# Fitting an antibody to adenosylcobinamide kinase

This site on adenosylcobinamide kinase from Eubacteriales poses a problem of mixed chemistry. Glutamates and lysines, mostly on loops, lie among nonpolar leucine, methionine and proline side chains. An antibody has to cover the greasy patches while leaving the nearby charges either a partner or access to water.

The target sequence is: MILIIGGNSQGKLQFAQEMLQIENEMISDGGTCQLEEAFEKPLLNNLHLLISRLKQQGLDPYSFIEQGIENKPEITIICDELGLGVVPIDREERELQELTGRLLCDLARRAAQVYRVHCSIPVKIKG

The starting antibody Fv is: VH: QVQLVQSGAEVKKPGASVKVSCKAFGYTFTDYLIHWVRQAPGQGLEWVGWILPHDGFTNYAQKFQGRVTMTRDTSISTAYMELSRLRSDDTAVYYCARSHISVHIFNIWGQGTMVTVSS VL: DIQMTQSPSSVSASVGDRVTIACRASESVRKFLNWYQQRPGKAPQLLIYAASRLQSGVPSRFSGSGSGTDFTLTINSLQPEDFATYYCQQYYRTPLTFGGGTKLEIK

In silico complex, binder last:
């Protein structure tokens, strides 16, 4: 598995598409894809949005994502780093931010490569 | 030069095992998948499985599950495929091929290793 | 398993001809399709990936098209070095599967 992280709109998707040399139809969008298809393509974008959707449907994001990676262990995953600088007032937003952060730590430990993208500049931080 | 160099031809009897090696040159061995693909004489290509050298994680075609073992030695940038309980229909050229971790495009191939299984 | 069917299984053509080779998947593989060329006694070589993208160093007389289940490899103005066997391969889902091959022979 490859993990790509960074703040919102930092160029993560463009970096991933150039690195993998893939077209848009090879990408699952965590915000809009059918949940059962999230881990079928080489690239899953917006994992943080998928986590939010899973919670809203009463599903366990840990179990869902773990099963997806077991079924496609070679996948590349893009996720926003939530909570950079601002703590949400809303309890559900704080809980989502903490859950996403814990999940990202677990994924980074499992990943063969981890990239952090800032202002369109990718840095390979693992691998 | 990016390349994959395989071990020499093997002749085996039915019921034996064979272990083929694939040495990588000119790139970071742990950054890419190594696939194994075989071709029986006069036949097409058949995918056997892949290994990720970084952690040794594997994915085998169900047809080979229980008979194939893929391993690697990262210190010498070498991948291995072992096929056990050989049958005459395992006679084939066995290729290793490299792909990106997430995108299974075989842009670099080894030269192939002929494995002959005969009584 | 996704079955890949190639047609024709062989074709005879002359230098300068245009040849098309078809590949059909048993279910949608979107654009996750590669084409390989294999000369006798040699390993396969990548020609096209993502159904239509030409690999670096491959002559522009090669082209690929299609998506979903139906794909085509086209060779314009055949050259002597193009007489080989051609394979399609899907990479949408494991197990990765190849077409049966198309042998292109000189007429």
């Amino acid at each position: 598995m490859i993990l790509i992280i960074g703040g919102n709109s930092q160029g993560k998707l463009q970096f991933a598409q150039e690195m993998l040399q893939i077209e848009n139809e090879m990408i699952s969008d965590g915000g809009t894809c059918q949940l059962e298809e999230a881990f079928e393509k080489p690239l899953l974008n917006n994992l943080h949005l998928l986590i939010s959707r899973l919670k809203q449907q009463g599903l366990d994001p840990y179990s869902f994502i773990e099963q997806g990676i077991e079924n496609k262990p070679e996948i590349t995953i893009i996720c926003d780093e939530l909570g950079l600088g601002v703590v949400p007032i809303d309890r559900e937003e704080r809980e989502l931010q903490e859950l996403t952060g814990r999940l990202l730590c677990d994924l980074a430990r499992r990943a063969a490569q981890v990239y952090r993208v800032h202002c369109s500049i990718p840095v390979k931080i693992k691998g | 030069q990016v390349q994959l160099v395989q071990s020499g031809a093997e002749v085996k009897k039915p019921g034996a095992s064979v272990k083929v090696s694939c040495k990588a040159f000119g790139y970071t061995f742990t950054d890419y998948l190594i696939h194994w693909v075989r071709q029986a004489p006069g036949q097409g290509l058949e995918w056997v499985g892949w290994i990720l050298p970084h952690d040794g994680f594997t994915n085998y075609a169900q047809k080979f599950q229980g008979r194939v073992t893929m391993t690697r030695d990262t210190s010498i940038s070498t991948a291995y495929m072992e096929l056990s309980r050989l049958r005459s229909d395992d006679t084939a050229v066995y290729y290793c091929a490299r792909s990106h971790i997430s995108v299974h495009i075989f842009n670099i191939w080894g030269q192939g290793t002929m494995v002959t299984v005969s009584s | 398993d996704i079955q890949m069917t190639q047609s024709p299984s062989s074709v005879s053509a002359s230098v300068g001809d245009r040849v098309t080779i078809a590949c059909r998947a048993s279910e949608s593989v979107r654009k996750f399709l590669n084409w390989y060329q294999q000369r006798p006694g040699k390993a396969p070589q990548l020609l096209i990936y993502a159904a239509s993208r030409l690999q670096s160093g491959v002559p522009s007389r090669f082209s690929g098209s299609g998506s979903g289940t139906d794909f085509t490899l086209t060779i314009n103005s055949l050259q002597p070095e193009d007489f080989a066997t051609y394979y399609c391969q899907q990479y949408y889902r494991t197990p990765l599967t190849f077409g049966g091959g198309t042998k292109l022979e000189i007429k």

All structures and binding changes described here are computed predictions, not experimental observations. Antibody residues carry H: or L: for the heavy or light chain, and unprefixed residues belong to the target. Numbering runs sequentially along each chain. Each design is built on the best so far, called the parent, and compared with it.

## Around the heavy-chain loops

The first design combines H:His54→Phe + H:His100→Gln + H:His104→Leu. These histidines rest against Ala112, Leu20 and Glu74 respectively, and H:His104 also hydrogen-bonds to Glu74. The design comes out behind in the prediction. Its binding geometry is uncertain, but leucine cannot make that hydrogen bond, which may be part of the cost.

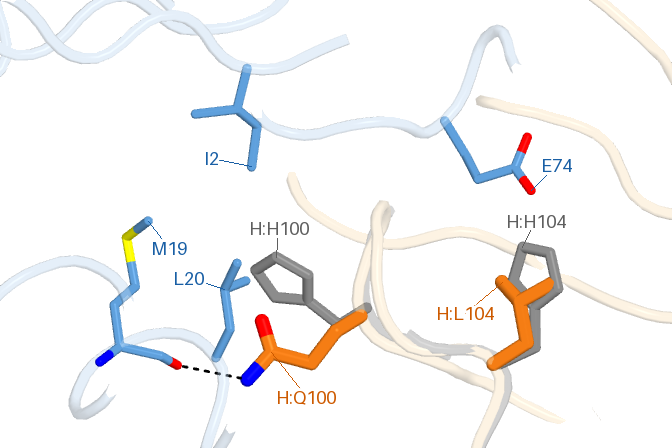
H:His100→Gln + H:His104→Leu near Leu20 and Glu74, with old side chains in gray, new ones in orange and target residues in blue. The close-ups each come from a single predicted structure, whose polar contacts are dashed; some don't hold up in repeat predictions, and the text doesn't count them.

Next is H:Leu52→Phe + L:Arg53→Gln + L:Tyr91→Thr. The leucine grazes Ala112, the arginine forms a salt bridge with Glu23, and the tyrosine just reaches Met26. The calculation disfavors this set and gives no reliable structure for it. Losing the charge pair is a plausible cause, though the three effects cannot be separated.

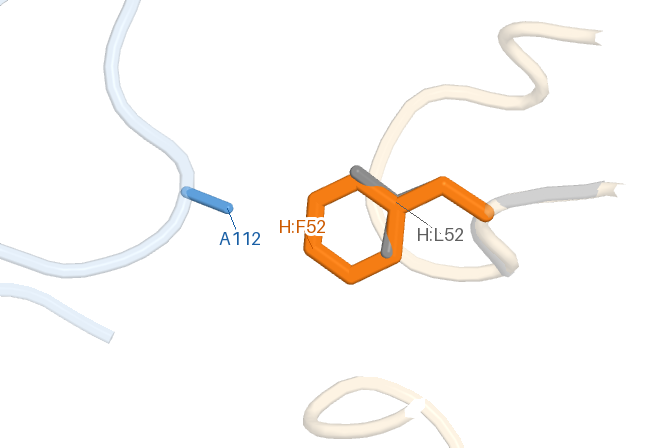
H:Leu52→Phe beside Ala112, overlaid on the parent's pose.

H:Phe57→Tyr + H:Ser102→Asp + L:Tyr92→Lys alters three loops. H:Phe57 lies on Pro73, and L:Tyr92 hydrogen-bonds to Glu40. H:Ser102, in CDR-H3, nestles against Leu20 and Ile75 while hydrogen-bonding to the backbone of Glu74 and Thr76 and to the Thr76 side chain. The combination is expected to reduce affinity. Its contacts are unresolved, but a carboxylate may be a poor substitute for a hydroxyl so close to Glu74.

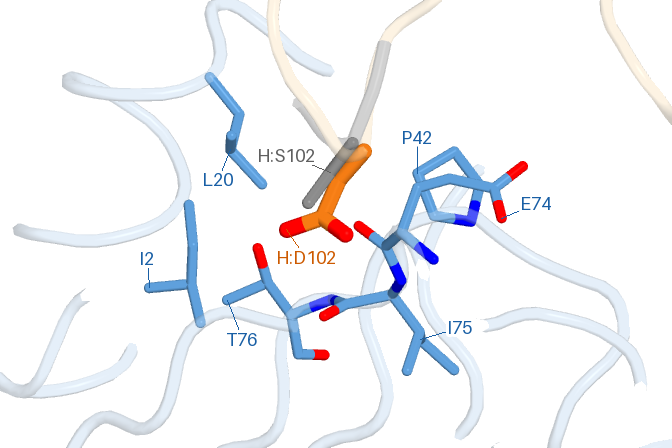
H:Ser102→Asp among Leu20, Glu74 and Thr76, overlaid on the parent's pose.

## CDR-L3 and the polar contacts

L:Tyr91→Trp replaces the CDR-L3 ring that only brushes Met26. The modelled interface improves. Tryptophan settles against both Met26 and Pro42, suggesting that its larger ring covers nonpolar surface that tyrosine cannot reach. Although H:Asp31 loses a backbone hydrogen bond to Gln113, this design becomes the parent.

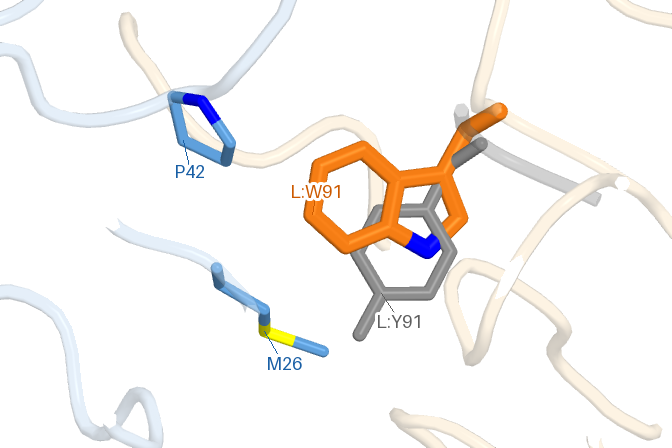
L:Tyr91→Trp with Met26 and Pro42.

In H:Asp31→Thr + L:Arg53→Met + L:Tyr92→Pro, all three original residues have polar partners: Gln113 and Lys124 for the aspartate, Glu23 for the arginine, and Glu40 for the tyrosine. The result is predicted to be severely damaging. No dependable pose emerges, but the mutations remove the charges behind two salt bridges, and proline may also distort CDR-L3.

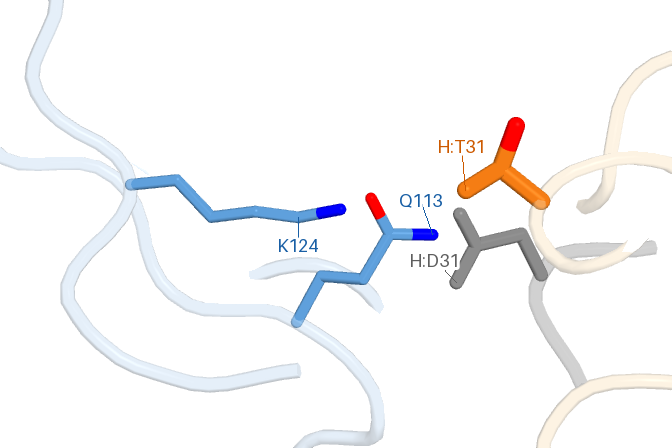
H:Asp31→Thr with Gln113 and Lys124.

## Leu20 and its neighbors

H:Ser102→Asn changes only the serine that touches Leu20 and bonds to Glu74 and Thr76. It comes out far behind in the prediction, and the antibody cannot be placed with confidence. Asparagine is polar too, but its longer amide probably cannot reproduce the geometry of the hydroxyl.

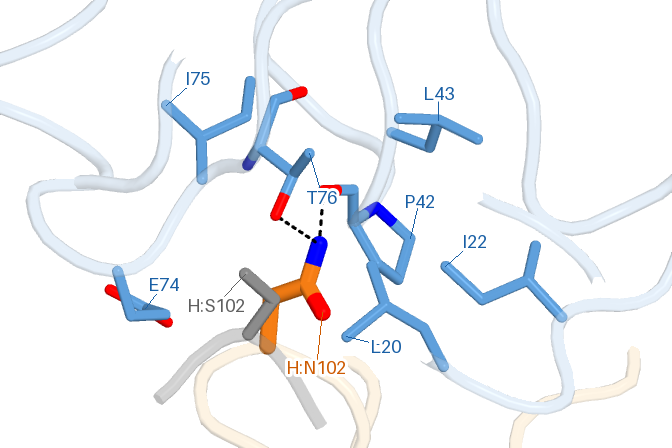
H:Ser102→Asn among Leu20, Glu74, Ile75 and Thr76.

L:Tyr49→Arg changes a framework residue, next to CDR-L2, that makes glancing contact with Gln21. This mutation is expected to enhance affinity. Arginine lies along Gln21 and hydrogen-bonds to its side chain, as well as to the backbone of Leu20 and Gln21. A long hydrogen-bond donor likely suits the carbonyls available where the target's helix gives way to a loop. The mutation is carried forward.

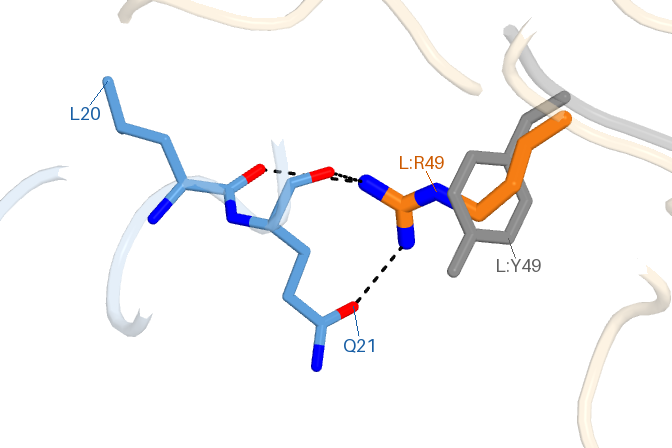
L:Tyr49→Arg with Leu20 and Gln21.

## CDR-L1 and CDR-H3

H:Asp31→Thr + H:Ser102→Arg + L:Phe32→Thr replaces the partner of Gln113 and Lys124, the serine bonded to Glu74 and Thr76, and a ring covering Met26 and Pro42. The calculation strongly disfavors it. With no trustworthy structure, lost charge pairing, crowding in CDR-H3 and reduced nonpolar contact are all possible causes.

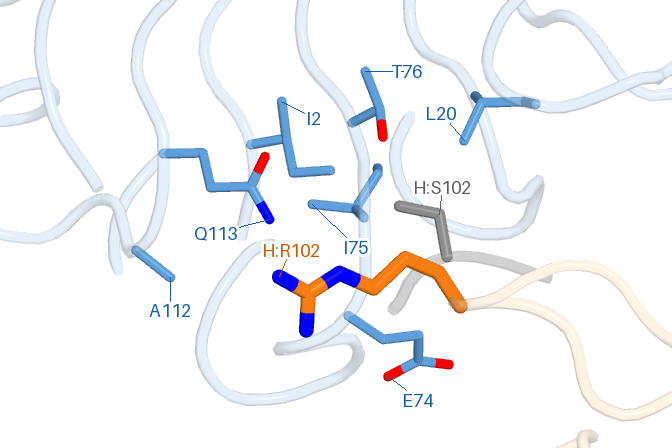
H:Ser102→Arg among Ile2, Leu20, Glu74 and Thr76.

L:Lys31→Asp reverses the charge of a CDR-L1 residue that, in this parent, only skims Glu25 and Met26. The modelled interface deteriorates sharply. The aspartate sits near the equally negative Glu25, and L:Arg49 loses its bond to the Leu20 backbone. Repulsion is the likely explanation, since charge can matter even where direct contact is slight.

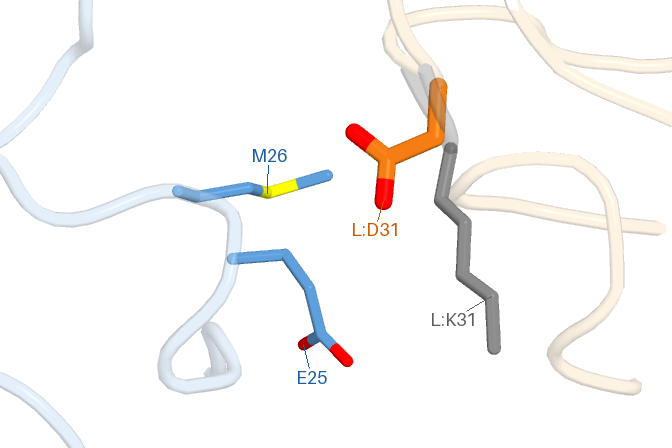
L:Lys31→Asp with Glu25 and Met26.

H:Ser102→Ala keeps a small side chain beside Leu20 but removes the hydroxyl from the residue bonded to Glu74 and Thr76. A large loss of affinity is predicted. The new geometry is undetermined, but added bulk cannot be the problem, which points to the hydroxyl itself as important.

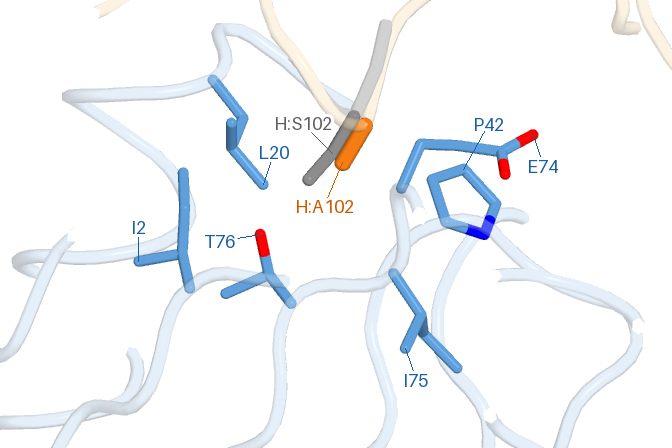
H:Ser102→Ala among Leu20, Glu74 and Thr76.

H:Ser102→Arg, now alone, puts a long cation into the same contacts with Leu20, Glu74 and Thr76. It falls far behind the parent in the prediction, without a settled pose. Arginine has hydrogen-bond donors to spare, but presumably cannot place them where the compact serine does.

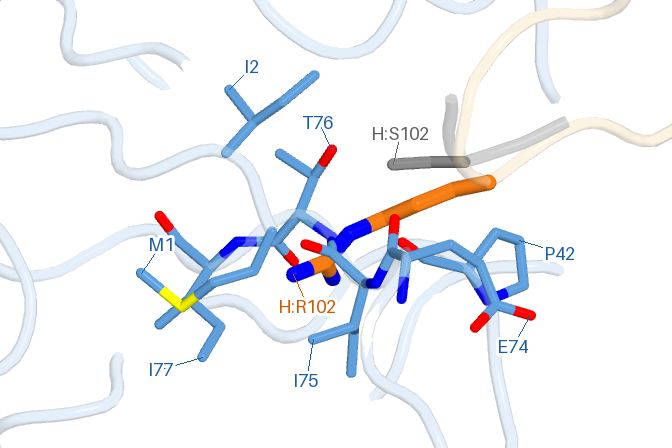
H:Ser102→Arg near Ile2, Glu74 and Thr76, overlaid on the parent's pose.

## CDR-H2 and CDR-L2

In H:Leu52→Phe + L:Ala50→Ser + L:Arg53→Gly, the leucine and alanine lightly touch Ala112 and Met26 respectively, while the arginine lies against Glu23 in a salt bridge. The set is predicted to be tolerated, with essentially no net change, and the parent stays. Phenylalanine and serine make fuller contact with Ala112 and Met26, but glycine has no lasting partner. L:Arg49 also loses its bonds to the target backbone, and L:Arg93 its salt bridge to Glu40. Added packing may roughly offset these polar losses.

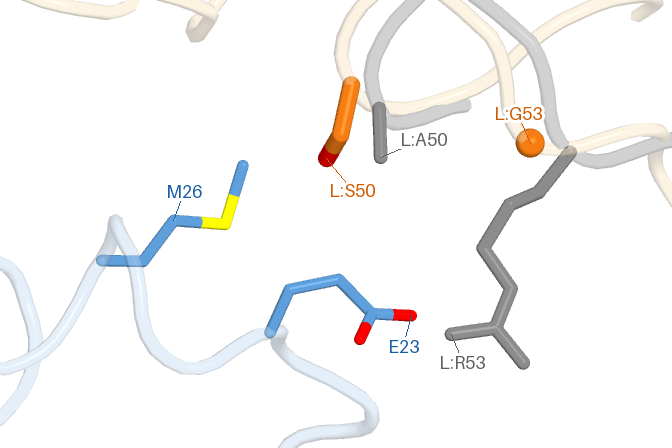
L:Ala50→Ser + L:Arg53→Gly with Glu23 and Met26.

The next design is H:Phe57→Lys + L:Arg30→Lys + L:Ala50→Ile. The phenylalanine covers Pro73, the arginine leans on the like-charged Lys41, and the alanine hardly reaches Met26. The calculation favors the trio, which becomes the parent. H:Lys57 keeps the Pro73 contact and pairs with Glu70, L:Lys30 remains near Lys41, and L:Ile50 fits against Ile22, Glu23 and Met26. Elsewhere, L:Lys31 gains a salt bridge to Glu23 and L:Arg49 loses its bond to the Leu20 backbone. The gain could come from fuller packing, the new charge pairs or both.

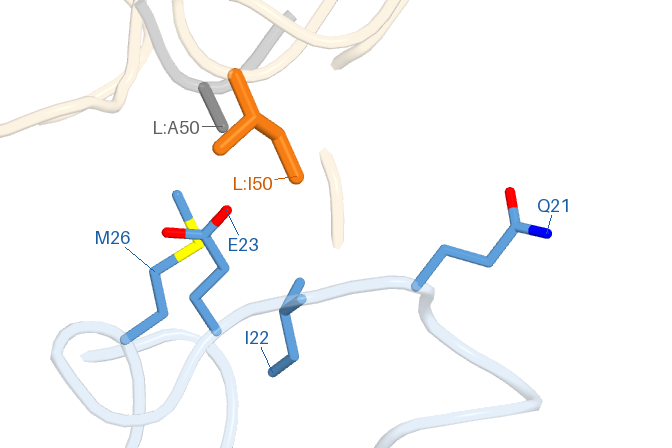
L:Ala50→Ile with Ile22, Glu23 and Met26.

## Around Ile22, Pro42 and Pro73

H:Val103→Tyr enlarges a CDR-H3 residue in marginal contact with Leu20 and Ile22. It is predicted to be highly damaging, and no clear binding mode results. The valine's sparse contacts do not explain this, though there may simply be no room for a larger side chain.

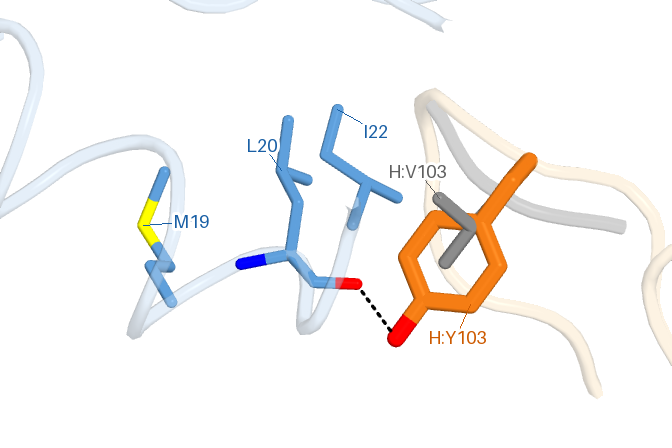
H:Val103→Tyr with Met19, Leu20 and Ile22.

H:Lys57→Ile + L:Lys30→Arg + L:Tyr92→Trp changes the lysine touching Glu70 and Pro73, the lysine near Lys41, and a tyrosine with no stable target contact in this parent. The design comes out ahead in the prediction, and all three mutations are kept. H:Ile57 holds on to Pro73 without the salt bridge, the restored L:Arg30 still sits near Lys41, and L:Trp92 lies against Lys41. The new ring contact may supply the gain, although it is not tested alone, and the Glu70 pairing appears dispensable here.

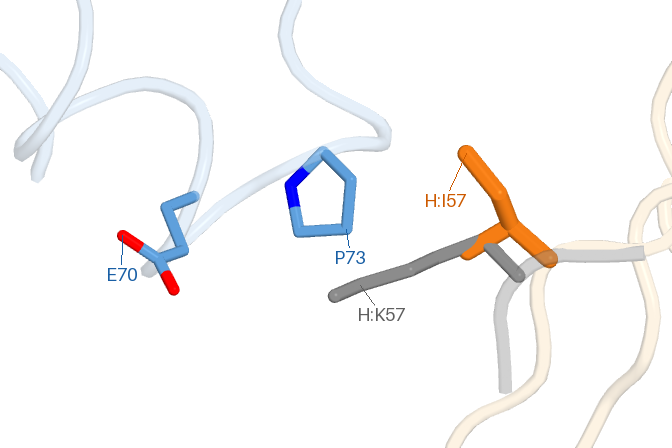
H:Lys57→Ile with Glu70 and Pro73.

In H:Leu52→Pro + H:Val103→Met + L:Arg93→Val, the leucine grazes Ala112, the valine skirts Leu20, Ile22 and Pro42, and the arginine pairs with Glu40. The mutations are expected to reduce affinity greatly. The structure is too uncertain to assign a cause, but backbone strain from proline, crowding by methionine and the missing salt bridge could each contribute.

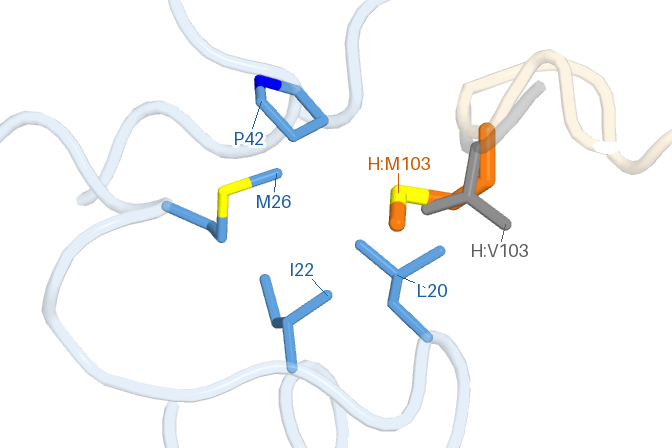
H:Val103→Met with Leu20, Ile22, Met26 and Pro42.

## The interface as a whole

The best design carries H:Phe57→Ile + L:Tyr49→Arg + L:Ala50→Ile + L:Tyr91→Trp + L:Tyr92→Trp. It comes out far ahead of the start in the prediction, with a confidently modelled interface.

Its sequence is: VH: QVQLVQSGAEVKKPGASVKVSCKAFGYTFTDYLIHWVRQAPGQGLEWVGWILPHDGITNYAQKFQGRVTMTRDTSISTAYMELSRLRSDDTAVYYCARSHISVHIFNIWGQGTMVTVSS VL: DIQMTQSPSSVSASVGDRVTIACRASESVRKFLNWYQQRPGKAPQLLIRIASRLQSGVPSRFSGSGSGTDFTLTINSLQPEDFATYYCQQWWRTPLTFGGGTKLEIK

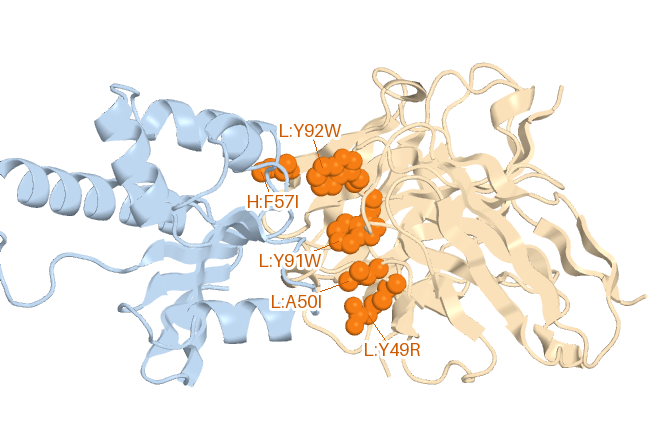
The whole complex, with the target in pale blue, the antibody in pale orange and side chains that differ from the start as orange spheres.

The predictions favor a CDR-H3 built around a small hydroxyl at H:Ser102, bonded to Glu74 and Thr76, with a compact H:Val103 beside it. Around them, H:His100 covers Leu20, H:Ile101 meets Ile2, and H:His104 bonds to Glu74. In CDR-H2, H:Trp50 and H:Ile57 cover Pro73, a contact that phenylalanine and lysine also make from the latter position.

On the light chain, the clearest predicted gains come from a long hydrogen-bond donor, L:Arg49, at Gln21 and a broad aromatic, L:Trp91, at Pro42. Nonpolar bulk at L:Ile50 and L:Trp92 is favored too, though only as part of combinations. The best design also matches charges, with L:Lys31 and L:Arg53 facing Glu23, L:Arg93 facing Glu40, and H:Asp31 facing Lys124.

The calculations argue most directly against replacing H:Ser102, putting a large ring in place of H:Val103, or bringing a negative charge close to Glu25.